# Design review: a minibinder for bacterial glycine cleavage system H protein

Target, glycine cleavage system H protein: MNFPENLRYTKDHEWIRVEGDVAIIGITDFAQHELGDIVYVEVETIGQSLEAGSVFGTVEAVKTVSDLYLPLAGTITELNPNLNNNPELVNSDPYGEGWMVKMKLNNVADVDTLMDAAAYQSLVS

Starting binder: SDEEEVEAIVYRARQIIAEAMRAIREFTPENRRRIKKKLEKLLAMLIAIREIIERKIREVSSEELKELLRRAVRRVESAEEAVEEKLLQ

In silico complex, binder last:
Amino acid sequence: MNFPENLRYTKDHEWIRVEGDVAIIGITDFAQHELGDIVYVEVETIGQSLEAGSVFGTVEAVKTVSDLYLPLAGTITELNPNLNNNPELVNSDPYGEGWMVKMKLNNVADVDTLMDAAAYQSLVS
Amino acid sequence: SDEEEVEAIVYRARQIIAEAMRAIREFTPENRRRIKKKLEKLLAMLIAIREIIERKIREVSSEELKELLRRAVRRVESAEEAVEEKLLQ
């Protein structure tokens, strides 16, 4: 399992990478292993302002459908345009090309409330 | 097991196909915009599951499982064609 140190993590297995007041969100390597082959990523919340912990979309795998939970409060601005035709990127490159959404954070300092890589690794180990 | 994985894949494909056929049957001029959006999602899902099936055909050794998967591919391809045709309307 890979746990990039430049990310923050949630108990629901999302990661977040913060660049200024903009953030990029996806699911962890652990999560994609647990889900198996991904068939579709659905996000209908583009343009919406949501609270931390809100469901912002779903990921559909062969075996199951799972909710996606927003790590921090903010406005979702973009769905990864590559996921419609290539949902397998979530499996093959979960921290890179498999990113799911971009968002503008309400309060960047809230990132300090999330788990670092060591804490997340302890959670899933 | 290969049998369990093939069973899950085929079952999921049947679900997606059924949903696609239902959406086609529900199509009316009044719901055209909504149903076309649903069909676009379903087409993406059909393409994804077909690629998963095609990969699984290459991975399993059982000719029985390969033939089951090949039949599933043909059904998925038929559904893709039906959805694509409806999306042109």
């Amino acid at each position: 399992m890979n746990f990039p140190e430049n990310l923050r993590y949630t108990k629901d297995h999302e990661w977040i990478r913060v660049e200024g007041d903009v953030a990029i969100i996806g699911i962890t390597d652990f999560a994609q292993h647990e889900l198996g082959d991904i068939v579709y990523v659905e996000v209908e919340t583009i343009g919406q302002s949501l609270e931390a912990g809100s469901v912002f979309g779903t990921v559909e795998a062969v075996k199951t459908v799972s909710d996606l939970y927003l790590p921090l409060a903010g406005t979702i601005t973009e769905l990864n345009p590559n996921l419609n035709n290539n949902p397998e990127l979530v499996n093959s490159d979960p921290y890179g090309e498999g990113w799911m959404v971009k968002m503008k954070l309400n309060n960047v300092a809230d990132v300090d409330t999330l788990m670092d890589a060591a804490a997340y690794q302890s959670l899933v180990s | 097991s290969d049998e369990e994985e093939v069973e899950a894949i085929v079952y999921r494909a049947r679900q997606i196909i059924a949903e696609a056929m239902r959406a086609i049957r529900e199509f009316t001029p009044e719901n055209r915009r909504r149903i076309k959006k649903k069909l676009e999602k379903l087409l993406a899902m059909l393409i994804a599951i077909r690629e998963i099936i095609e990969r699984k055909i290459r991975e399993v050794s059982s000719e029985e499982l390969k033939e089951l998967l090949r039949r599933a591919v043909r059904r998925v391809e038929s559904a893709e064609e039906a959805v694509e045709e409806k999306l042109l309307q």

All structures and binding changes here are computed predictions, not measurements.

## The surface around target Glu60 and Tyr40

Round 1 mutates the binder's arginine 12 to lysine and glutamine 15 to glutamate, both on helix 1. Arg12 forms a salt bridge with target Glu60, hydrogen-bonds to the Ala61 backbone and rests on Val62; Gln15 has no steady contact. Predicted binding seems stronger than for the starting design, so this variant becomes the reference, the base for further mutations. Lys12 keeps target Glu60 and Val62 without the backbone bond, and binder Lys41 loses its bridge to Glu60. These contacts do not explain the gain.

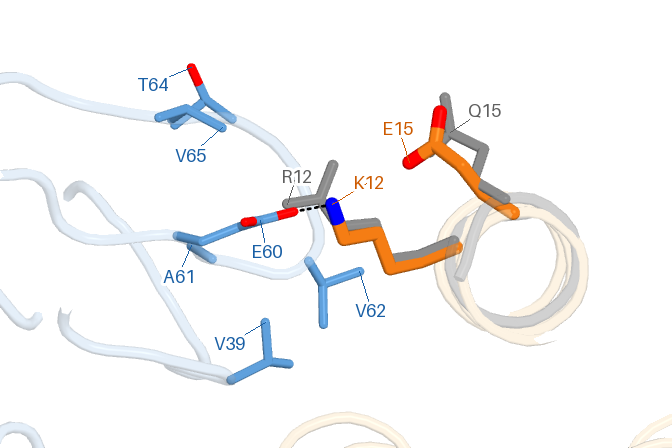
Arginine 12 to lysine and glutamine 15 to glutamate, with old side chains gray, new ones orange and target residues, including Glu60 and Val62, blue. Here and below, any dashes link polar atoms that lie close in one sampled model; the text follows the consensus of the predictions, so the two can differ.

Round 2 changes methionine 45 to arginine and alanine 48 to arginine on helix 2, where the old residues touch target Tyr40 and Val39, respectively. Predicted affinity improves, and both mutations join the reference. Arg45 lies against target Val39 and Tyr40 and pairs with Glu60. Arg48 hydrogen-bonds to the target's Ile38 backbone and contacts Val39, Pro87 and Glu88, while binder Lys41 gains a bridge to target Glu44. Arginine plausibly suits this surface because its stem covers nonpolar groups while its tip reaches nearby acids.

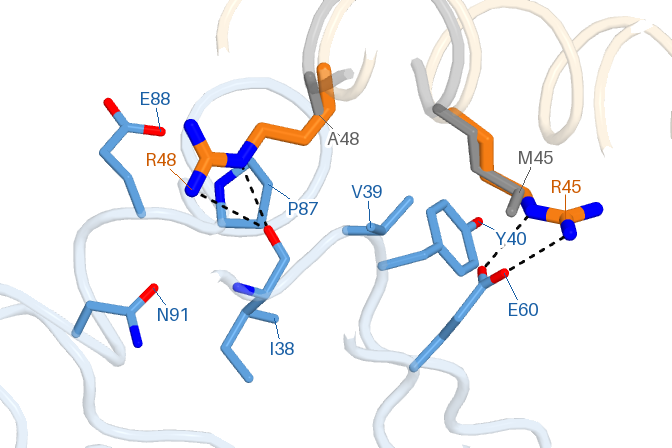
Methionine 45 to arginine and alanine 48 to arginine, with target Ile38, Val39, Tyr40, Glu60 and Glu88.

Round 3 takes arginine 45 to tyrosine and arginine 55 to histidine, replacing the salt-bridge partners of target Glu60 and Asp37. I read the prediction as a large loss for binding. Tyr45 retains the packing and hydrogen-bonds to target Glu60, but His55 has no steady contact, and binder Lys41 loses target Glu44. A hydrogen bond probably cannot make up for the missing charge pairs.

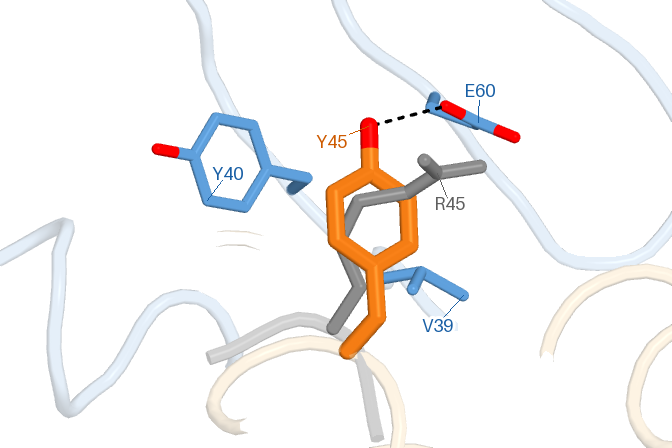
Arginine 45 to tyrosine, with target Val39, Tyr40 and Glu60.

Round 4 tries isoleucine 9 to methionine and arginine 45 to lysine. Ile9 grazes target Val62, while Arg45 spans target Val39, Tyr40 and Glu60. Modelled binding strength seems about level with the reference, which stays unchanged. Met9 only brushes target Asp37 and Val62, and Lys45 preserves both packing and salt bridge, suggesting that either long, positive side chain serves at 45.

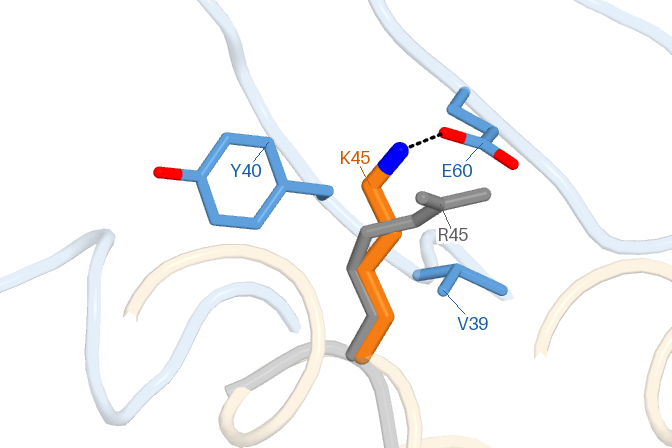
Arginine 45 to lysine, with target Val39, Tyr40 and Glu60.

Round 5 combines lysine 41 to glutamine with arginine 45 to phenylalanine. Both old residues lie on target Tyr40, with Lys41 bridging to Glu42 and Glu44, and Arg45 to Glu60. Computed affinity declines sharply from the reference. Gln41 makes no lasting contact, Phe45 keeps only target Tyr40, and binder Glu15 now sits near the like-charged target Glu60. Neutral side chains likely leave these acids poorly compensated.

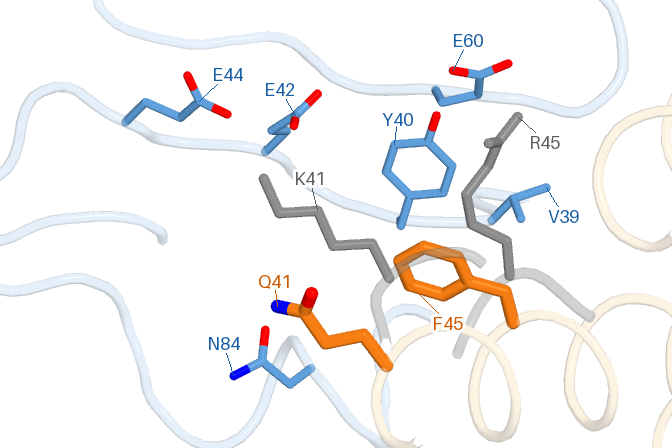
Lysine 41 to glutamine and arginine 45 to phenylalanine, with target Tyr40, Glu42, Glu44 and Glu60.

## Along binder helix 2

Round 6 changes lysine 41 to methionine and arginine 55 to tyrosine, at opposite ends of the helix's contact face. Lys41 pairs with target Glu42 and Glu44, and Arg55 with target Asp37. As I see it, this is a large predicted loss for binding. Neither replacement holds a contact, the binder shifts, and its Ala8 leaves target Lys63. The charge pairs may help keep the helix in register.

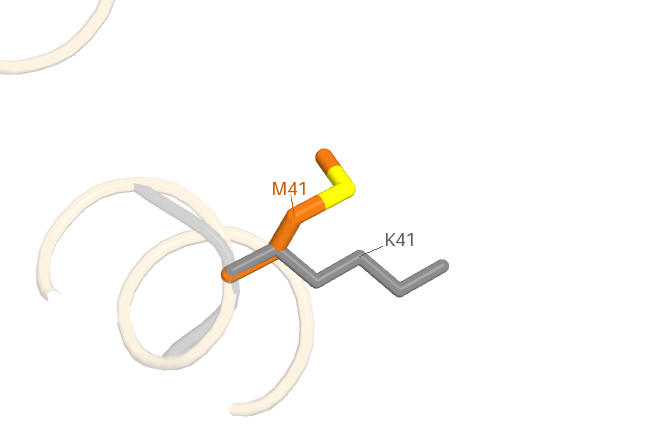
Lysine 41 to methionine, with the old binder overlaid on the new pose and no target residue near enough to draw.

Round 7 mutates arginine 48 to leucine and isoleucine 52 to leucine. Arg48 engages target Ile38, Val39, Pro87 and Glu88; Ile52 sits against target Asp37 and Val62. Predicted binding seems far weaker than for the reference. Leu48 touches target Asn85 and Pro87 without the backbone bond, and Leu52 loses Val62. Binder Lys41 and Arg45 also lose some packing, so poorer overall fit may outweigh new contacts from binder Ile9 and Ile49.

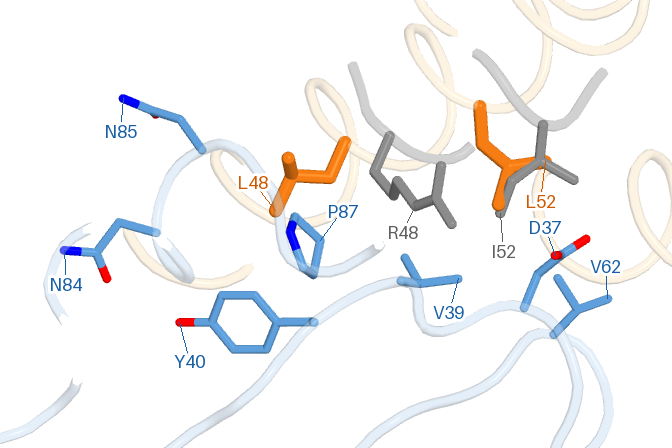
Arginine 48 to leucine and isoleucine 52 to leucine, with target Asp37, Val62, Asn85 and Pro87.

## The periphery near target Lys63

Round 8 takes glutamate 5 to aspartate on helix 1 and arginine 71 to glutamate on helix 3. Neither old residue steadily touches the target. Expected affinity improves over the reference, and both mutations are carried forward. Asp5 just grazes target Lys63, and Glu71 has no steady contact. Weak attraction to that lysine is possible, but the contacts do not establish a cause.

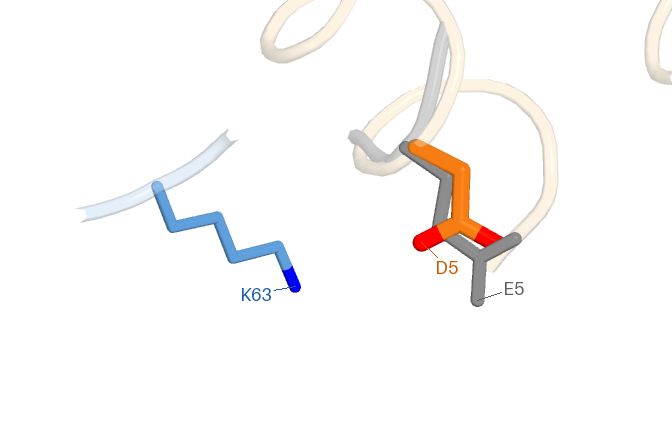
Glutamate 5 to aspartate, with target Lys63.

## The target strands and adjoining loops

Round 9 changes alanine 44 to phenylalanine and isoleucine 52 to threonine. Ala44 rests on target Tyr40, and Ile52 on target Asp37 and Val62. To my eye, the prediction is a heavy loss for binding. Phe44 adds target Asn84, but Thr52 only skims its neighbors, and binder Arg45 and Arg48 lose some packing. Crowding at 44 or reduced nonpolar surface at 52 could be responsible.

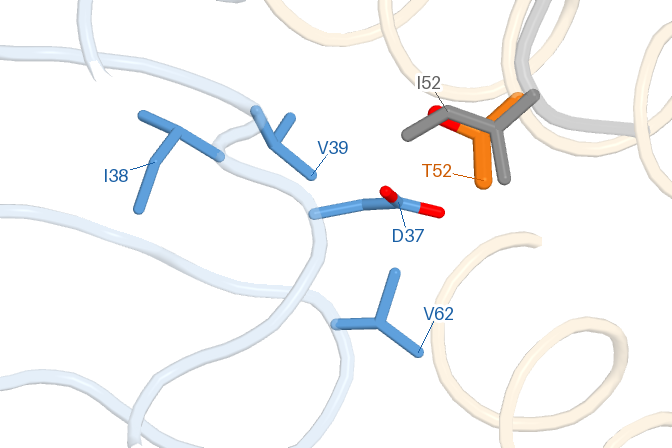
Isoleucine 52 to threonine, with target Asp37, Ile38, Val39 and Val62.

Round 10 tries lysine 12 to glutamine and arginine 55 to methionine, replacing partners of target Glu60 and Asp37. Computed binding strength seems far below the reference. Gln12 keeps target Val62 and hydrogen-bonds to Glu60 and the Lys63 backbone, while Met55 finds no stable partner. Again, hydrogen bonds appear insufficient to replace salt bridges.

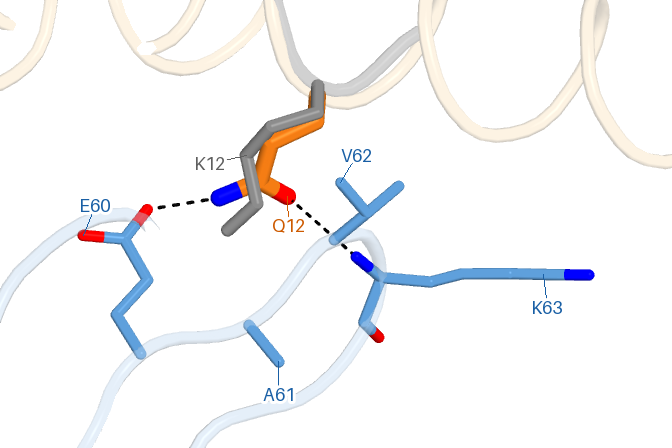
Lysine 12 to glutamine, with target Glu60, Val62 and Lys63.

Round 11 pairs lysine 41 to phenylalanine with arginine 48 to isoleucine. Lys41 bridges to target Glu42 and Glu44, and Arg48 bonds to the target's Ile38 backbone. Predicted affinity falls steeply from the reference. Phe41 touches only target Tyr40, Ile48 keeps Val39 and Pro87, and binder Ala44 comes off Tyr40. Nonpolar contact alone seems a poor substitute for the polar interactions.

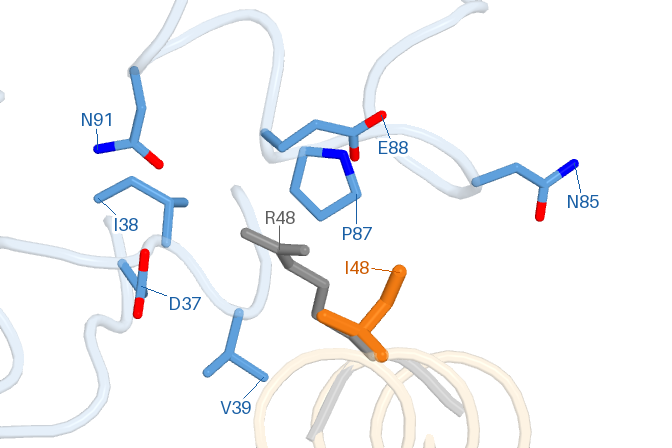
Arginine 48 to isoleucine, with target Ile38, Val39, Pro87 and Glu88.

Round 12 mutates lysine 41 to valine and arginine 45 to isoleucine. Together the old residues cover target Tyr40 and pair with Glu42, Glu44 and Glu60. I see a large loss in modelled binding. Both replacements still touch target Tyr40, but their salt bridges vanish, and binder Ala8, Ala44 and Ile52 lose packing. Missing charge is the likely cause, and beta-branched residues also tend to suit helices less well.

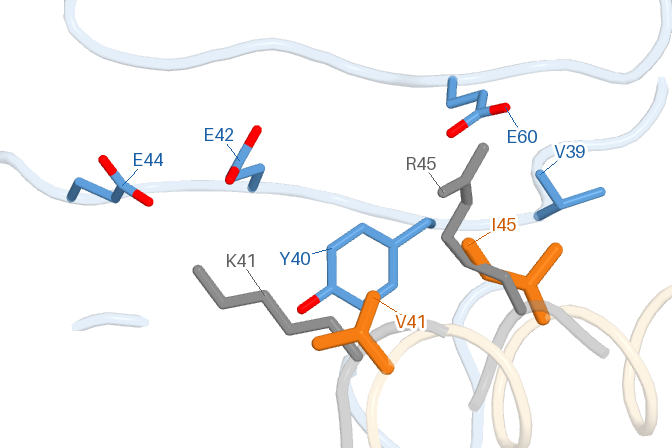
Lysine 41 to valine and arginine 45 to isoleucine, with target Tyr40, Glu42, Glu44 and Glu60.

Round 13 changes alanine 44 to glycine and arginine 55 to glutamine, at the contacts with target Tyr40 and Asp37. Predicted binding seems much weaker than for the reference. Neither new residue keeps a steady contact. The cost may come from the lost salt bridge, the lost methyl group or glycine's tendency to loosen helices.

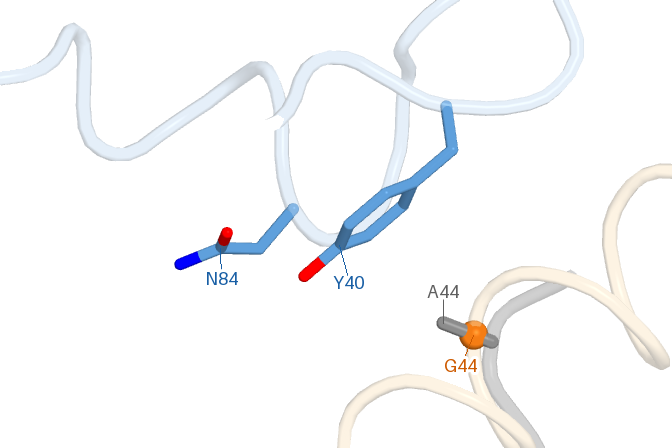
Alanine 44 to glycine, with target Tyr40 and Asn84.

Round 14 takes lysine 41 to arginine and arginine 45 to serine, replacing partners of target Glu42, Glu44 and Glu60. Expected affinity drops far below the reference. Arg41 lies on target Tyr40 without forming salt bridges, Ser45 scarcely reaches Val39 and Tyr40, and binder Ala44 loses its contact. Serine is probably too short, and positive charge at 41 evidently does not guarantee pairing.

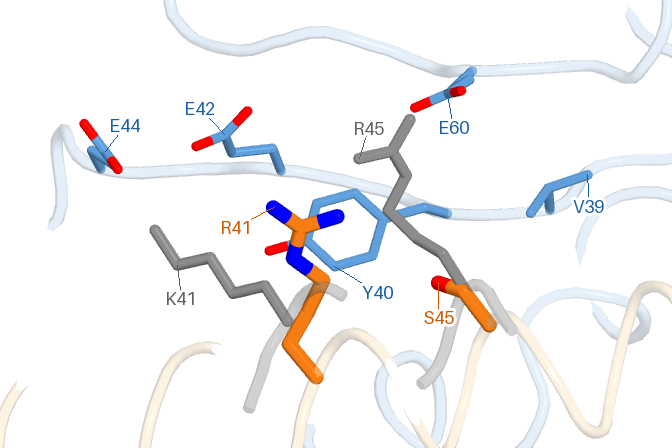
Lysine 41 to arginine and arginine 45 to serine, with target Tyr40, Glu42, Glu44 and Glu60.

## Around target Asp37 and Val62

Round 15 tries isoleucine 49 to valine and arginine 55 to glutamate. Ile49 brushes target Val62, and Arg55 pairs with target Asp37. I read this as a predicted loss for binding. Neither replacement has a lasting contact. The likeliest reason is that glutamate cannot form a salt bridge with another acid.

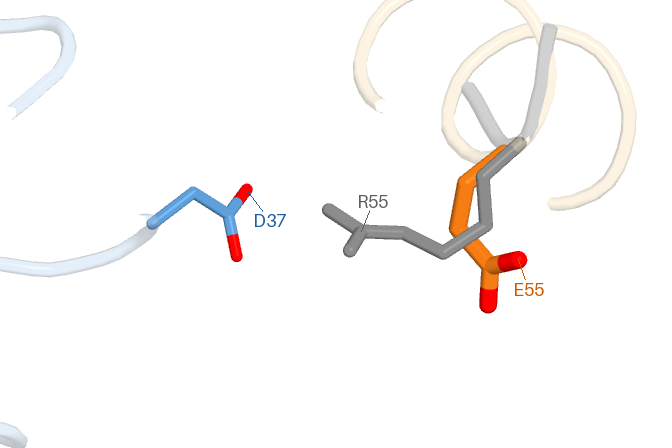
Arginine 55 to glutamate, with target Asp37.

Round 16 mutates isoleucine 9 to leucine and isoleucine 52 to arginine. Ile9 lightly touches target Val62, while Ile52 lies against both it and Asp37. Computed binding seems far weaker than for the reference. The binder cannot be placed reliably, so its new contacts are unknown; arginine may be too long or polar for position 52.

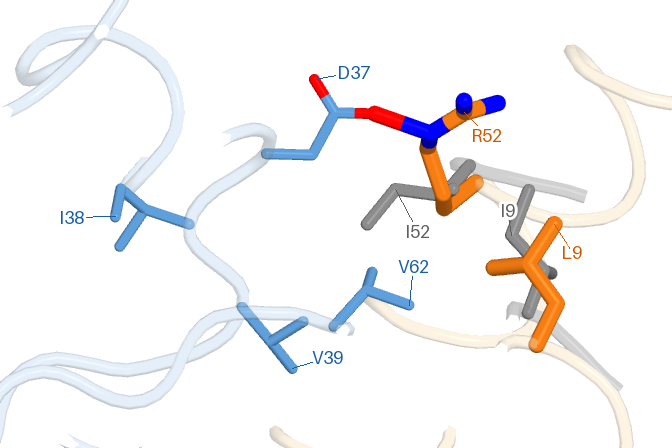
Isoleucine 9 to leucine and isoleucine 52 to arginine, with target Asp37, Val39 and Val62.

Round 17 changes isoleucine 52 to tryptophan and arginine 55 to asparagine. Both old residues contact target Asp37, and Ile52 also meets Val62. Predicted affinity declines greatly from the reference. No trustworthy bound arrangement emerges, so crowding by tryptophan and loss of the charge pair remain conjectures.

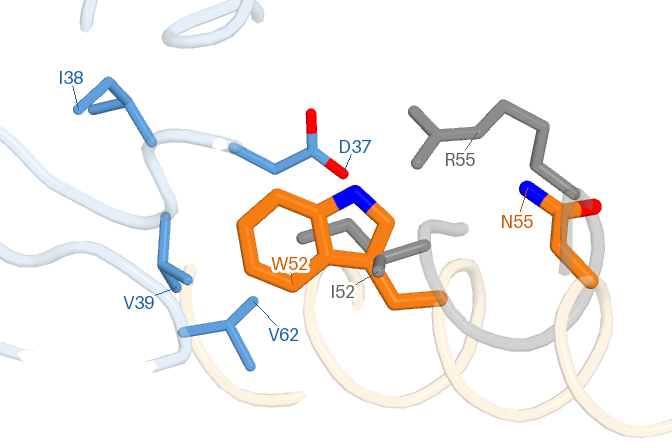
Isoleucine 52 to tryptophan and arginine 55 to asparagine, with target Asp37, Val39 and Val62.

Round 18 combines lysine 12 to arginine with arginine 48 to alanine. Lys12 contacts target Glu60 and Val62; Arg48 reaches target Ile38, Val39, Pro87 and Glu88. The way I see it, this is a non-event for predicted binding, and the reference stands. Arg12 adds hydrogen bonds to the target backbone at Ala61 and Val62, while Ala48 keeps only Val39. The changes may offset each other, or both may matter little.

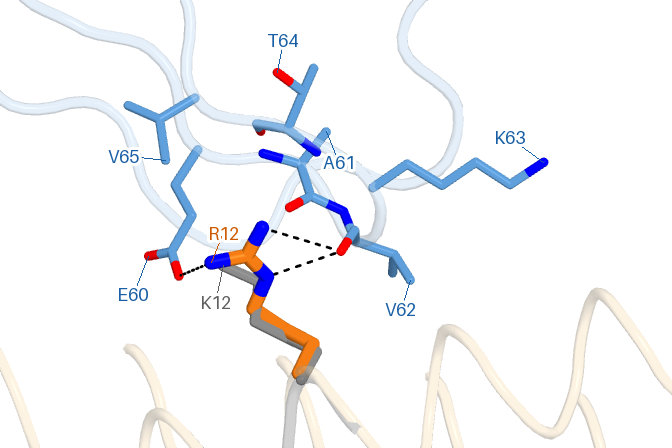
Lysine 12 to arginine, with target Glu60, Ala61 and Val62.

## The whole interface

The best design is the round 8 variant, predicted to bind far better than the start, with a confidently modelled interface. Its new residues are Asp5, Lys12, Glu15, Arg45, Arg48 and Glu71.

Final binder: SDEEDVEAIVYKAREIIAEAMRAIREFTPENRRRIKKKLEKLLARLIRIREIIERKIREVSSEELKELLREAVRRVESAEEAVEEKLLQ

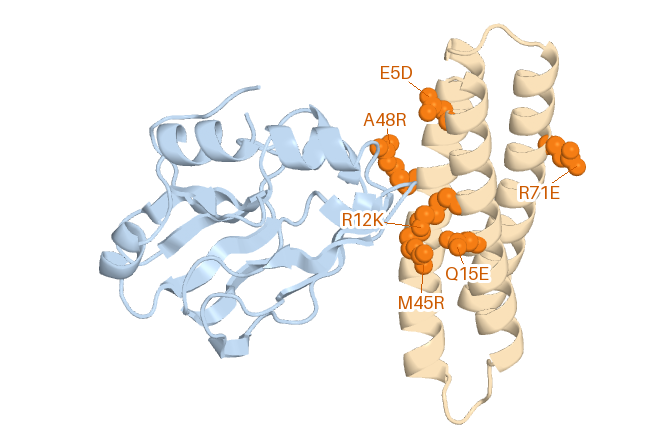
The final complex, with the target pale blue, the binder pale orange and side chains that differ from the start as orange spheres.

The predictions favor long, positive side chains that cross the target's Val39, Tyr40 and Val62 to reach the surrounding acids. On the binder, that means lysine at 41 for target Glu42 and Glu44, and lysine or arginine at 12 and 45 for target Glu60. Arginine at 55 supplies the partner for target Asp37. Arginine at 48 adds a backbone hydrogen bond, although alanine is tolerated there alongside Arg12.

Between the charges, the predictions favor modest nonpolar residues: alanine at 44 against target Tyr40, and isoleucine at 52 against target Asp37 and Val62. They disfavor neutral replacements at 12, 41, 45 and 55, an acid at 55, leucine or isoleucine at 48, glycine or phenylalanine at 44, and reshaping 52. Because every round changes two residues, each single-position preference remains an inference.